Engineer: A glutamate in a loop of the target stands out at this site: in the starting antibody, one arginine from each chain forms a salt bridge with it. The target is an Lrp/AsnC ligand binding domain-containing protein from Rhodobacterales. Every structure and every binding outcome we discuss is a model's prediction, not a laboratory result, and whether any of these designs really binds is unknown.

Target sequence: MSTCVFIQIRCKPGTTYRVAEEIALRELHSELYSTSGDFDLLMKVYIPGGEDVGKYINDRLLDIDGIERSLTTMTYKVF

Starting antibody, heavy-chain and light-chain variable domains: VH: QVQLQQSGPELVRPGASVKMSCKASGYDITKYRVHWVKQRPGQALEWIGMINPDTGYQTLNQKFRGKATLNVDKSSNTAYMQLSSLTSEDSAVYYCARYFRALDYWGQGTTLTVSS VL: DIQMTQSPASLSASVGETVTITCRASENIIRLLTWYQQKQGKSPQLLVYNRNKLAEGVPSRFSGSGSGTQFSLKINSLQPEDFGGYFCQHTLSARRTFGGGTKLEVK

In silico complex, binder last:
């Protein structure tokens, strides 16, 4: 079973669209939004069952220039 | 070396369903998303939807919700699309394609003819 | 959905001419535009991705340009094998759309 997670991404100043472009080019997301507040992007991702979530994300986001930090929120129950 | 081999032509009656296949060779189908595209004769390409074979996540063009169903059999390295409640408007060539930065490899297409 | 408007719908040209095909998006797609070539009776083939990156084996006479909402494919010094269909596609959102296509015909 896959796991749905949400990733908030904080980008270096002036890089948000470049980061979004690379995420979209790699087709990493199910959904991707620009956001206001402390983070610049919100990404919805499905992780394959049995994967280490942290490693899966790091392996696929590691080399995208412009990401300052990310915050991953696990999900459990859908209402 | 990378290939997507699609199933052969289909001639069906209105109201029937059809299931067409897209077999990947030269790579593991679970590594890349599979997209499906419709093309009626002499017309533009129309995106149907895509599936992530690794997670089962899929999304469809709203026009094809309730019409198309996407599946993958990991053990046979094959993607499938089923079209239901067929009408003459469904007569077209249907392509599968792999996504890596773009639709970089395409199947040869499956021709569907819906005729009474 | 993001609408892709491609022009011209058809174009006649001679071998050796230079042609330009355009594609306009209904909203900003950054540089996430892809061009495909489709010869009659064949499946589409990737030509240019991410605005201006050539796929493997694509000759340098093809070039893509643009950003935001306005994009172009330029073909310098047309060769006989260049005649056929051309389609743009955005790759910004998961719900992809294609342009209406351009048929490039020999004059």
């Amino acid at each position: 079973m896959s796991t749905c997670v949400f990733i908030q991404i904080r980008c270096k100043p002036g890089t948000t669209y470049r980061v979004a472009e690379e995420i979209a080019l790699r087709e990493l997301h199910s959904e991707l939004y620009s956001t206001s507040g402390d983070f610049d992007l919100l990404m919805k991702v499905y992780i394959p069952g049995g994967e280490d979530v942290g490693k899966y994300i790091n392996d696929r986001l590691l080399d995208i220039d412009g990401i300052e930090r990310s915050l991953t929120t696990m999900t459990y129950k859908v209402f | 070396q990378v290939q997507l081999q699609q199933s052969g032509p289909e001639l069906v009656r209105p109201g029937a369903s059809v299931k067409m296949s897209c077999k990947a060779s030269g790579y593991d189908i679970t590594k890349y998303r599979v997209h499906w595209v419709k093309q009626r004769p002499g017309q533009a390409l129309e995106w149907i939807g895509m599936i992530n074979p690794d997670t089962g996540y899929q999304t469809l063009n709203q026009k094809f919700r309730g019409k198309a169903t996407l599946n993958v059999d990991k053990s046979s390295n094959t993607a499938y699309m089923q079209l239901s409640s067929l009408t003459s408007e469904d007569s077209a060539v249907y392509y599968c394609a792999r996504y890596f930065r773009a639709l970089d490899y395409w199947g040869q297409g499956t021709t569907l003819t819906v005729s009474s | 959905d993001i609408q892709m408007t491609q022009s011209p719908a058809s174009l006649s040209a001679s071998v050796g001419e230079t042609v330009t095909i355009t594609c306009r998006a209904s909203e900003n797609i950054i540089r996430l535009l892809t061009w495909y070539q489709q010869k009659q009776g064949k499946s589409p083939q990737l030509l240019v991705y991410n605005r201006n990156k050539l796929a493997e084996g694509v000759p340098s006479r093809f070039s893509g340009s643009g950003s935001g909402t306005q994009f172009s494919l330029k073909i310098n010094s047309l060769q006989p094998e260049d005649f056929g269909g051309y389609f743009c596609q955005h790759t910004l959102s998961a719900r992809r759309t294609f342009g209406g296509g351009t048929k490039l015909e020999v004059k």

Analyst: That glutamate is target Glu27. Binder numbers simply count along each chain as shown, not by an antibody scheme. Heavy-chain Arg33, His35 and Tyr99 and light-chain Arg96 all contact Glu27. Nearby, light-chain Arg31 pairs with target Glu21, beside a nonpolar patch at target Ala24 and Leu25. At the other edge, the second heavy-chain loop, CDR-H2, meets target Ser2, Tyr46 and Pro48.

Engineer: Start in CDR-L2, with light-chain p.Asn50His. What happens?

Analyst: Predicted affinity increases, so this variant becomes the current lead. Asn50 rests only against target Leu25. His50 keeps that contact and adds a hydrogen bond to target Glu21. Histidine probably suits the spot because it can serve a nonpolar and an acidic neighbor at once.

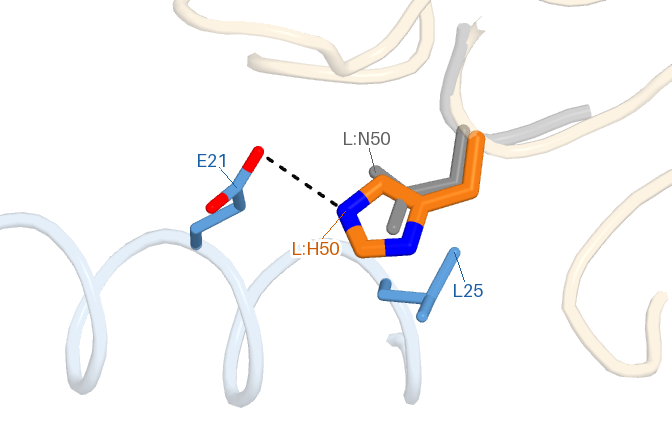
Light-chain p.Asn50His near target Glu21 and Leu25, with the old side chain in gray, the new one in orange and the target's residues in blue. Only one of the repeated predictions is pictured each time, with dashes for its possible hydrogen bonds; the text goes by what most predictions agree on, which may be fewer bonds.

Engineer: Now CDR-H2, heavy-chain p.Asp54Glu. The charge stays and the side chain grows.

Analyst: The mutation is predicted to be neutral, and the current lead stays. Asp54 sits against target Pro48, and Glu54 does the same. The longer acid also comes near target Glu51, and that repulsion may offset whatever the extra reach offers.

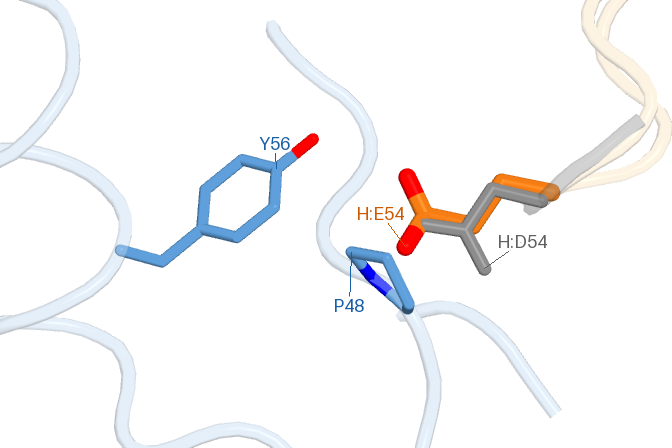
Heavy-chain p.Asp54Glu near target Pro48 and Tyr56.

Engineer: Next is a pair, heavy-chain p.Tyr99Asp + light-chain p.His50Phe, in CDR-H3 and CDR-L2.

Analyst: This variant scores far below the current lead, which is kept. Tyr99 hydrogen-bonds to the backbone of target Leu25 and lies against Glu27, while His50 serves Glu21 and Leu25. With both replaced, the model cannot place the antibody reliably, so there are no new contacts to read. An aspartate facing Glu27 would likely be repelled, but the pair doesn't show which mutation does the harm.

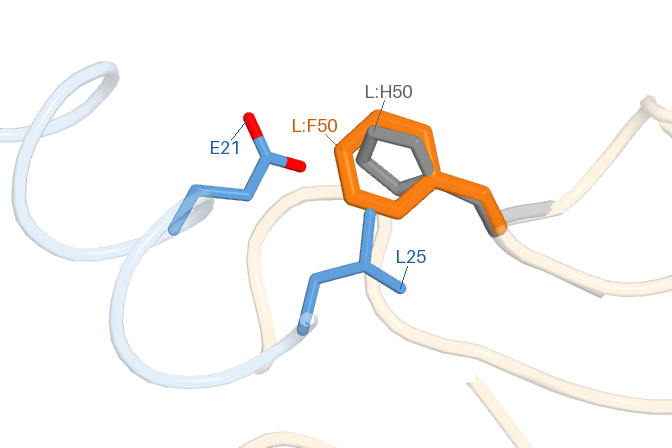
Light-chain p.His50Phe, laid onto the earlier design's pose, near target Glu21 and Leu25.

Engineer: And heavy-chain p.Tyr99Val + light-chain p.Ile30Asn, the second one in CDR-L1?

Analyst: The modelled interaction gets much weaker, and the lead is unchanged. Again the binding pose becomes unreliable. What is at stake is Tyr99's contact with Leu25 and Glu27, plus Ile30's contact with target Glu21. Valine has no aromatic ring to lay over Glu27, which may matter, though the blame can't be divided between the two mutations.

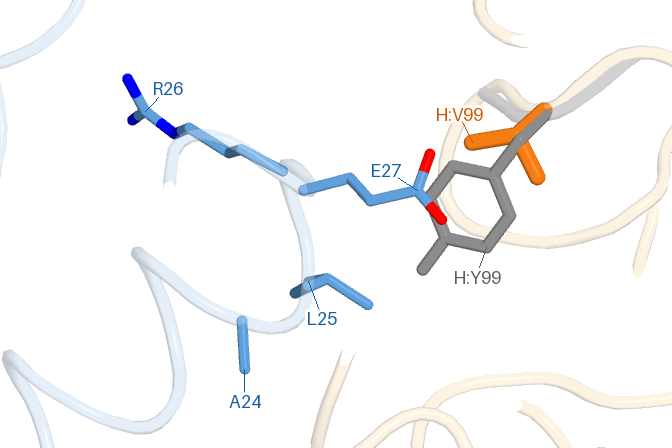
Heavy-chain p.Tyr99Val, laid onto the earlier design's pose, near target Ala24, Leu25, Arg26 and Glu27.

Engineer: Back to CDR-H2 for heavy-chain p.Tyr57His, one aromatic ring for a smaller one.

Analyst: No real change is predicted, so the current lead remains. Tyr57 touches target Ser30 and Tyr46; His57 gives up Ser30 but holds Tyr46. Elsewhere, light-chain Ile30 picks up target Tyr17. Keeping an aromatic side chain beside Tyr46 may be enough here.

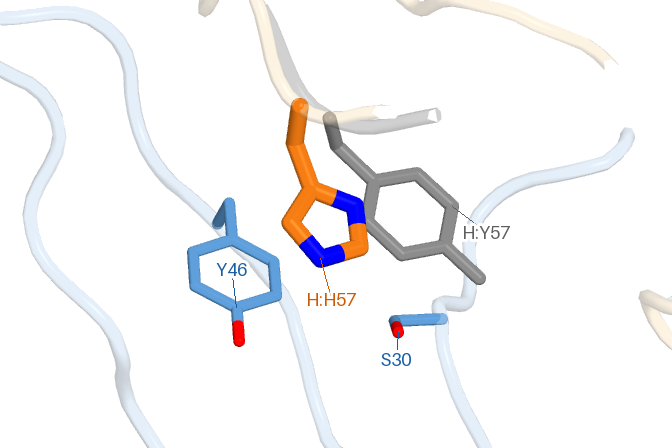
Heavy-chain p.Tyr57His near target Ser30 and Tyr46.

Engineer: What does heavy-chain p.Thr55Met do, in the same loop?

Analyst: It is predicted to be deleterious, and the current lead stands. Thr55 nestles against target Ser2, Tyr46 and Pro48, whereas Met55 makes no lasting contact with the target at all. The small threonine seems to fit a tight spot that the longer methionine does not.

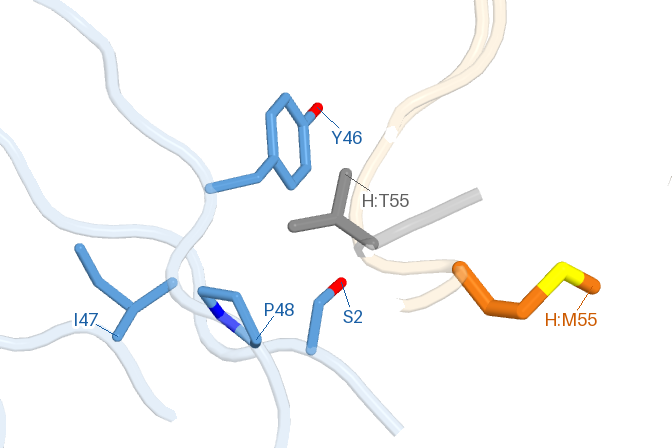
Heavy-chain p.Thr55Met near target Ser2, Tyr46, Ile47 and Pro48.

Engineer: In CDR-L1, light-chain p.Leu32Arg puts a positive charge near an acidic residue.

Analyst: Predicted affinity decreases sharply, and the variant is not carried forward. Leu32 lies against target Glu21 and Leu25. With Arg32 the model loses a dependable pose. An attraction to Glu21 is conceivable, but arginine is a poor replacement for a nonpolar side chain against Leu25, which probably counts for more.

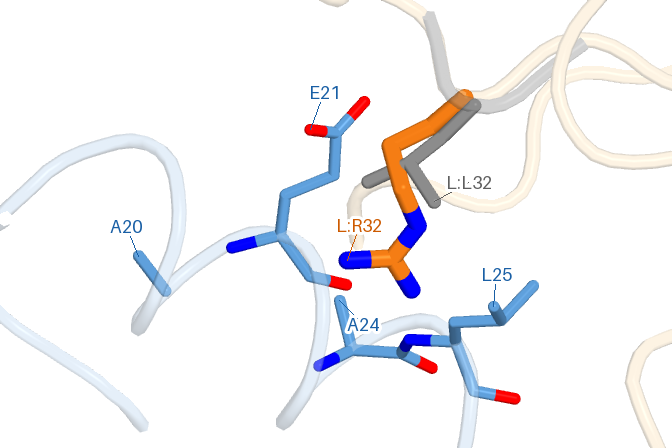
Light-chain p.Leu32Arg, laid onto the earlier design's pose, near target Ala20, Glu21, Ala24 and Leu25.

Engineer: Then CDR-H3, heavy-chain p.Arg101Lys, one basic residue for another.

Analyst: It is predicted to be neutral, so the lead doesn't move. Arg101 reaches target Leu25 and also crowds Arg26, a residue of the same charge. Lys101 keeps the Leu25 contact and no longer touches Arg26. Both are long and positively charged, which may be why they perform alike.

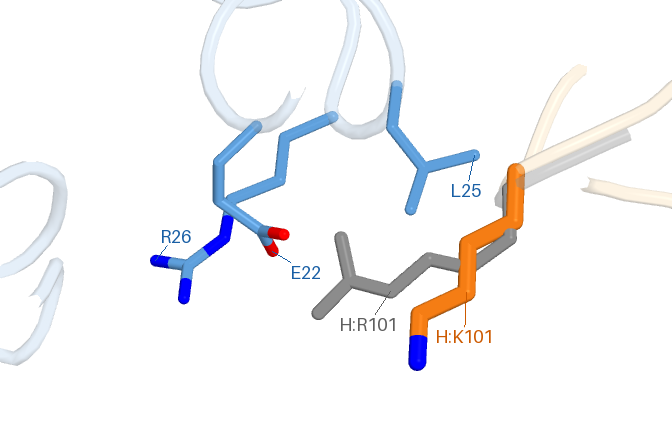
Heavy-chain p.Arg101Lys near target Glu22, Leu25 and Arg26.

Engineer: Light-chain p.Leu32Val keeps that CDR-L1 position nonpolar and trims it slightly. Is it tolerated?

Analyst: The variant scores far below the current lead, which stays in place. Val32 still meets Glu21 and gains target Ala24, but it loses Leu25. Light-chain His50 also drops its packing against Glu21, and a new hydrogen bond from heavy-chain Tyr99 to the backbone of Ala24 doesn't compensate. Valine is probably too short to cover Leu25.

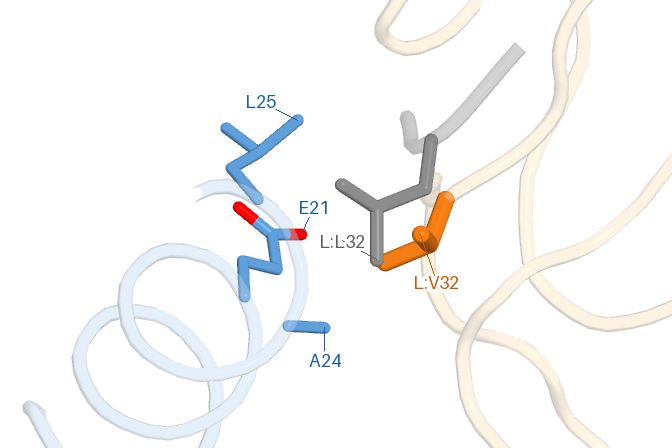
Light-chain p.Leu32Val near target Glu21, Ala24 and Leu25.

Engineer: Another pair: heavy-chain p.Arg101Tyr + light-chain p.Arg96Leu, in CDR-H3 and CDR-L3.

Analyst: The modelled interaction gets far weaker, and the current lead is retained. Arg101 contacts Leu25 and Arg26, and light-chain Arg96 holds a salt bridge with Glu27. The model has no trustworthy placement for the double variant. Leucine cannot pair with Glu27's charge, a likely part of the loss, but the two effects can't be separated.

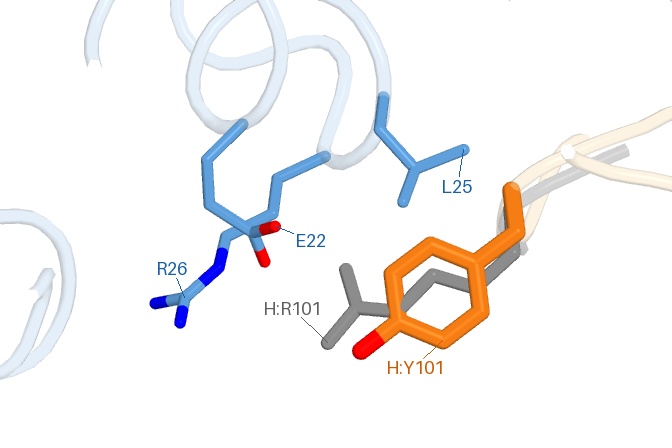
Heavy-chain p.Arg101Tyr, laid onto the earlier design's pose, near target Glu22, Leu25 and Arg26.

Engineer: What about heavy-chain p.Arg101Ser alone?

Analyst: Predicted affinity decreases, though less drastically, and the lead is unchanged. Ser101 still touches Leu25 but not Arg26, and light-chain Ile30 gains Tyr17. Lysine shows the same contact with Leu25 at no cost, so that contact isn't the explanation. What serine lacks is length and positive charge, and one or both may be needed.

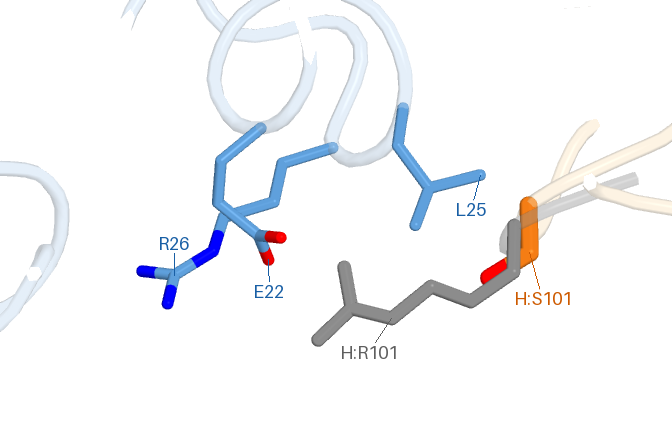
Heavy-chain p.Arg101Ser near target Glu22, Leu25 and Arg26.

Engineer: Heavy-chain p.Tyr99Phe, also in CDR-H3, removes just a hydroxyl group.

Analyst: It is predicted to be beneficial and becomes the current lead. The hydrogen bond from Tyr99 to Leu25's backbone goes, yet Phe99 now lies against both Leu25 and Glu27. Around it, the backbone of heavy-chain Arg101 hydrogen-bonds with Leu25's backbone, and Arg101 moves clear of Arg26. Light-chain Ile30 gains Tyr17 and Leu32 gains Ala24, while His50 loses its hydrogen bond to Glu21. The less polar ring probably suits Leu25 better.

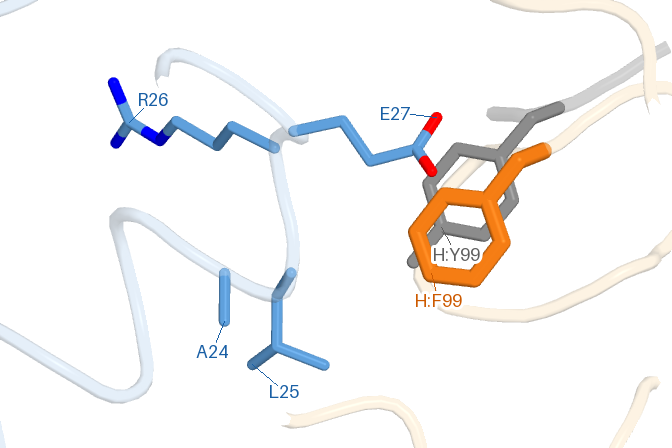
Heavy-chain p.Tyr99Phe near target Ala24, Leu25, Arg26 and Glu27.

Engineer: With that lead, try light-chain p.Leu92His in CDR-L3.

Analyst: This one scores below the current lead and is dropped. Leu92 only grazes target Ala24 and His29, and His92 makes no lasting contact. His50 recovers its hydrogen bond to Glu21, but that doesn't rescue the variant. The more polar histidine may simply be less at home near Ala24.

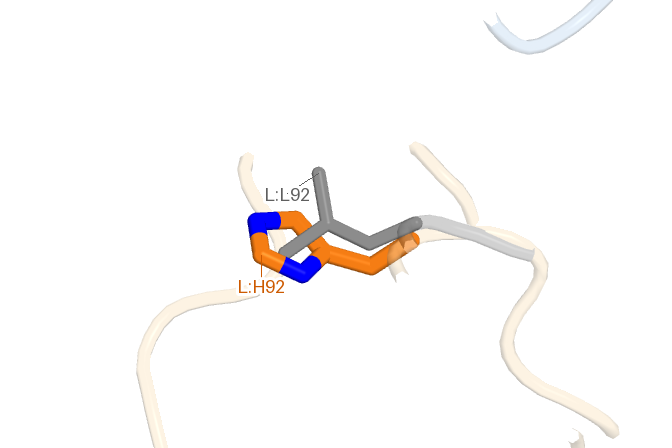
Light-chain p.Leu92His, with no target residue close enough to be drawn.

Engineer: One position earlier, light-chain p.Thr91Ile?

Analyst: The modelled interaction gets stronger, and this variant is the new current lead. Thr91 just brushes Ala24, while Ile91 settles against Leu25. A larger, fully nonpolar side chain is a natural partner for that leucine, which likely explains the gain.

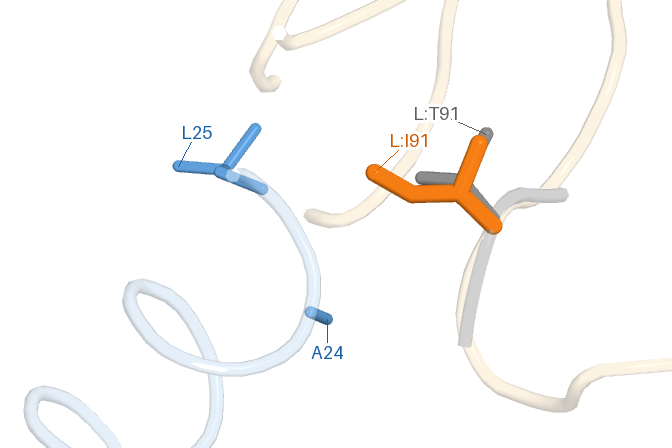
Light-chain p.Thr91Ile near target Ala24 and Leu25.

Engineer: Does heavy-chain p.Asp54Glu behave differently on this lead?

Analyst: No, it is again predicted to be neutral, and the lead is kept. This time Glu54 touches both Pro48 and target Tyr56 and forms a hydrogen bond to Tyr56. Those added contacts bring no predicted gain, and the contacts alone don't say why.

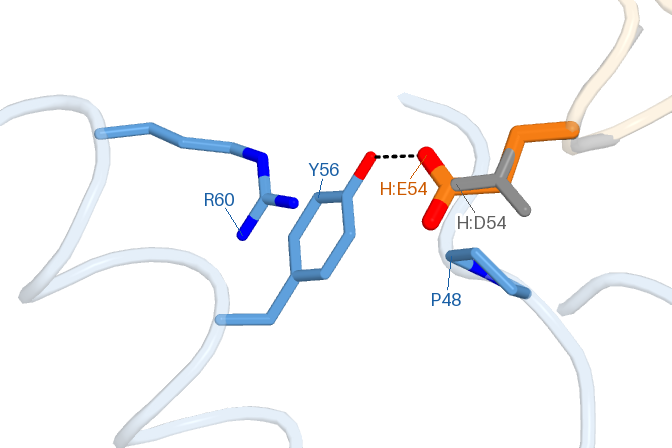
Heavy-chain p.Asp54Glu near target Pro48, Tyr56 and Arg60.

Engineer: And heavy-chain p.Asp54Phe, swapping the acid for an aromatic ring?

Analyst: Predicted affinity decreases, so Asp54 stays. Phe54 rests against Pro48 just as Asp54 does, so the listed contacts don't account for the loss. Since glutamate is tolerated here, the missing negative charge is one possible reason.

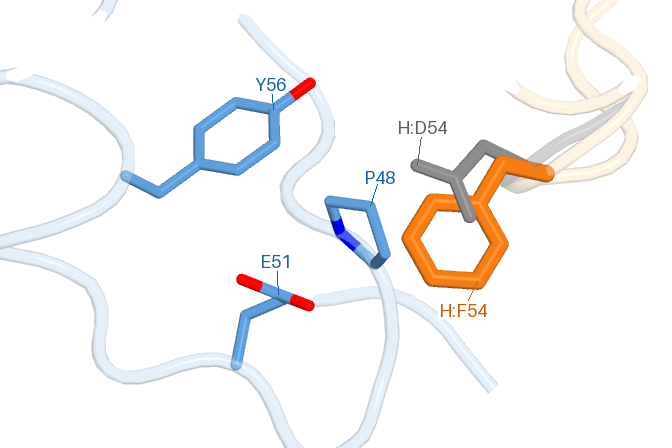
Heavy-chain p.Asp54Phe near target Pro48, Glu51 and Tyr56.

Engineer: A light-chain pair now: p.Ile30Leu + p.Ala94Ile, in CDR-L1 and CDR-L3.

Analyst: The pair scores above the current lead and replaces it. Leu30 keeps Ile30's contacts with Tyr17 and Glu21. Ala94 hardly reaches Ser30, whereas Ile94 lies against both His29 and Ser30. His50 loses its packing against Glu21. The larger nonpolar surface at position 94 may help, but neither mutation is tested alone.

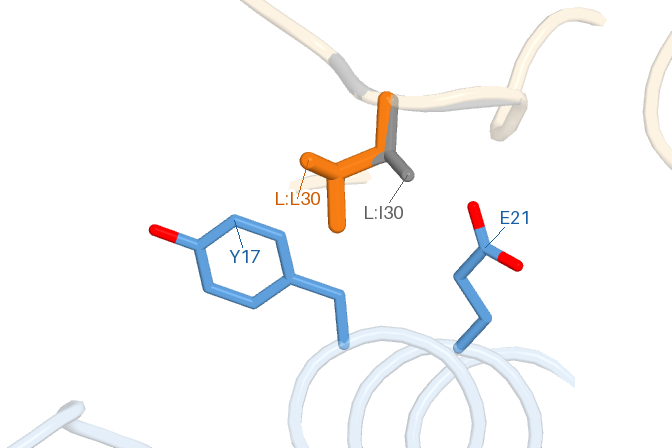
Light-chain p.Ile30Leu near target Tyr17 and Glu21.

Engineer: Finally for CDR-L3, light-chain p.Ile91Tyr, to cover more of the nonpolar patch?

Analyst: It is predicted to be deleterious, and the current lead holds. Tyr91 does touch both Ala24 and Leu25, but light-chain Leu32 loses its contact with Leu25. The bulkier ring may be crowding its neighbor.

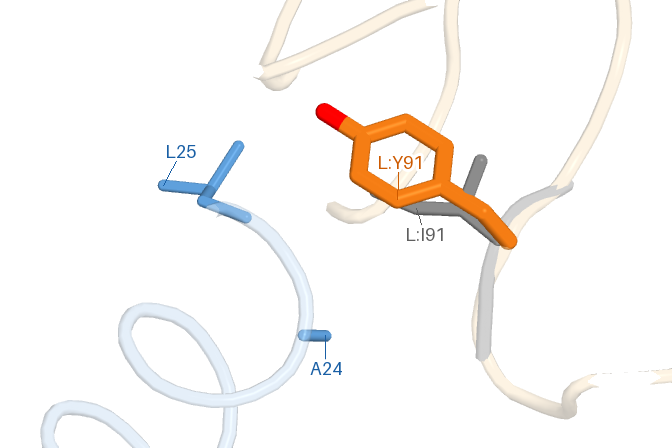
Light-chain p.Ile91Tyr near target Ala24 and Leu25.

Engineer: So which design is best overall, and what sets it apart?

Analyst: The best is the lead from the light-chain pair, predicted to bind far better than the start. It carries heavy-chain p.Tyr99Phe and light-chain p.Ile30Leu + p.Asn50His + p.Thr91Ile + p.Ala94Ile. In its modelled complex, His50 again hydrogen-bonds to Glu21.

Best design, heavy-chain and light-chain variable domains: VH: QVQLQQSGPELVRPGASVKMSCKASGYDITKYRVHWVKQRPGQALEWIGMINPDTGYQTLNQKFRGKATLNVDKSSNTAYMQLSSLTSEDSAVYYCARFFRALDYWGQGTTLTVSS VL: DIQMTQSPASLSASVGETVTITCRASENILRLLTWYQQKQGKSPQLLVYHRNKLAEGVPSRFSGSGSGTQFSLKINSLQPEDFGGYFCQHILSIRRTFGGGTKLEVK

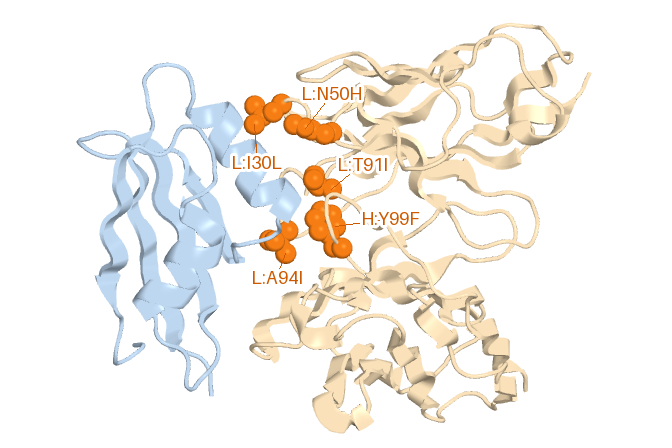
The whole final complex, with the target in pale blue, the binder in pale orange and the side chains that differ from the start as orange spheres.

Engineer: What does this target want from a binder?

Analyst: The predictions favor nonpolar side chains of the right size around target Leu25. Light-chain position 32 wants leucine: valine and arginine both cost a great deal. Position 91 favors isoleucine over threonine or tyrosine, and position 92 favors leucine over histidine. Heavy-chain position 99 favors phenylalanine over tyrosine; aspartate and valine fare badly there, but only in pairs.

The acidic residues call for basic or hydrogen-bonding partners. Light-chain His50 beats asparagine beside Glu21. Light-chain Arg31 for Glu21, and heavy-chain Arg33 and His35 for Glu27, keep their contacts throughout but are never varied. Light-chain Arg96 also pairs with Glu27, and its replacement is tested only alongside another mutation. Heavy-chain position 101 accepts arginine or lysine, but not serine.

In CDR-H2, the predictions favor a small threonine at 55 and an acid at 54, while 57 accepts tyrosine or histidine. Leucine at light-chain 30 and isoleucine at 94 look good together, with their separate shares unknown.

What to avoid is polar or oversized side chains against Leu25, and lost positive charge near Glu27. Nor is an added contact a promise of tighter predicted binding: Glu54 and Tyr91 both gain one without improving the design.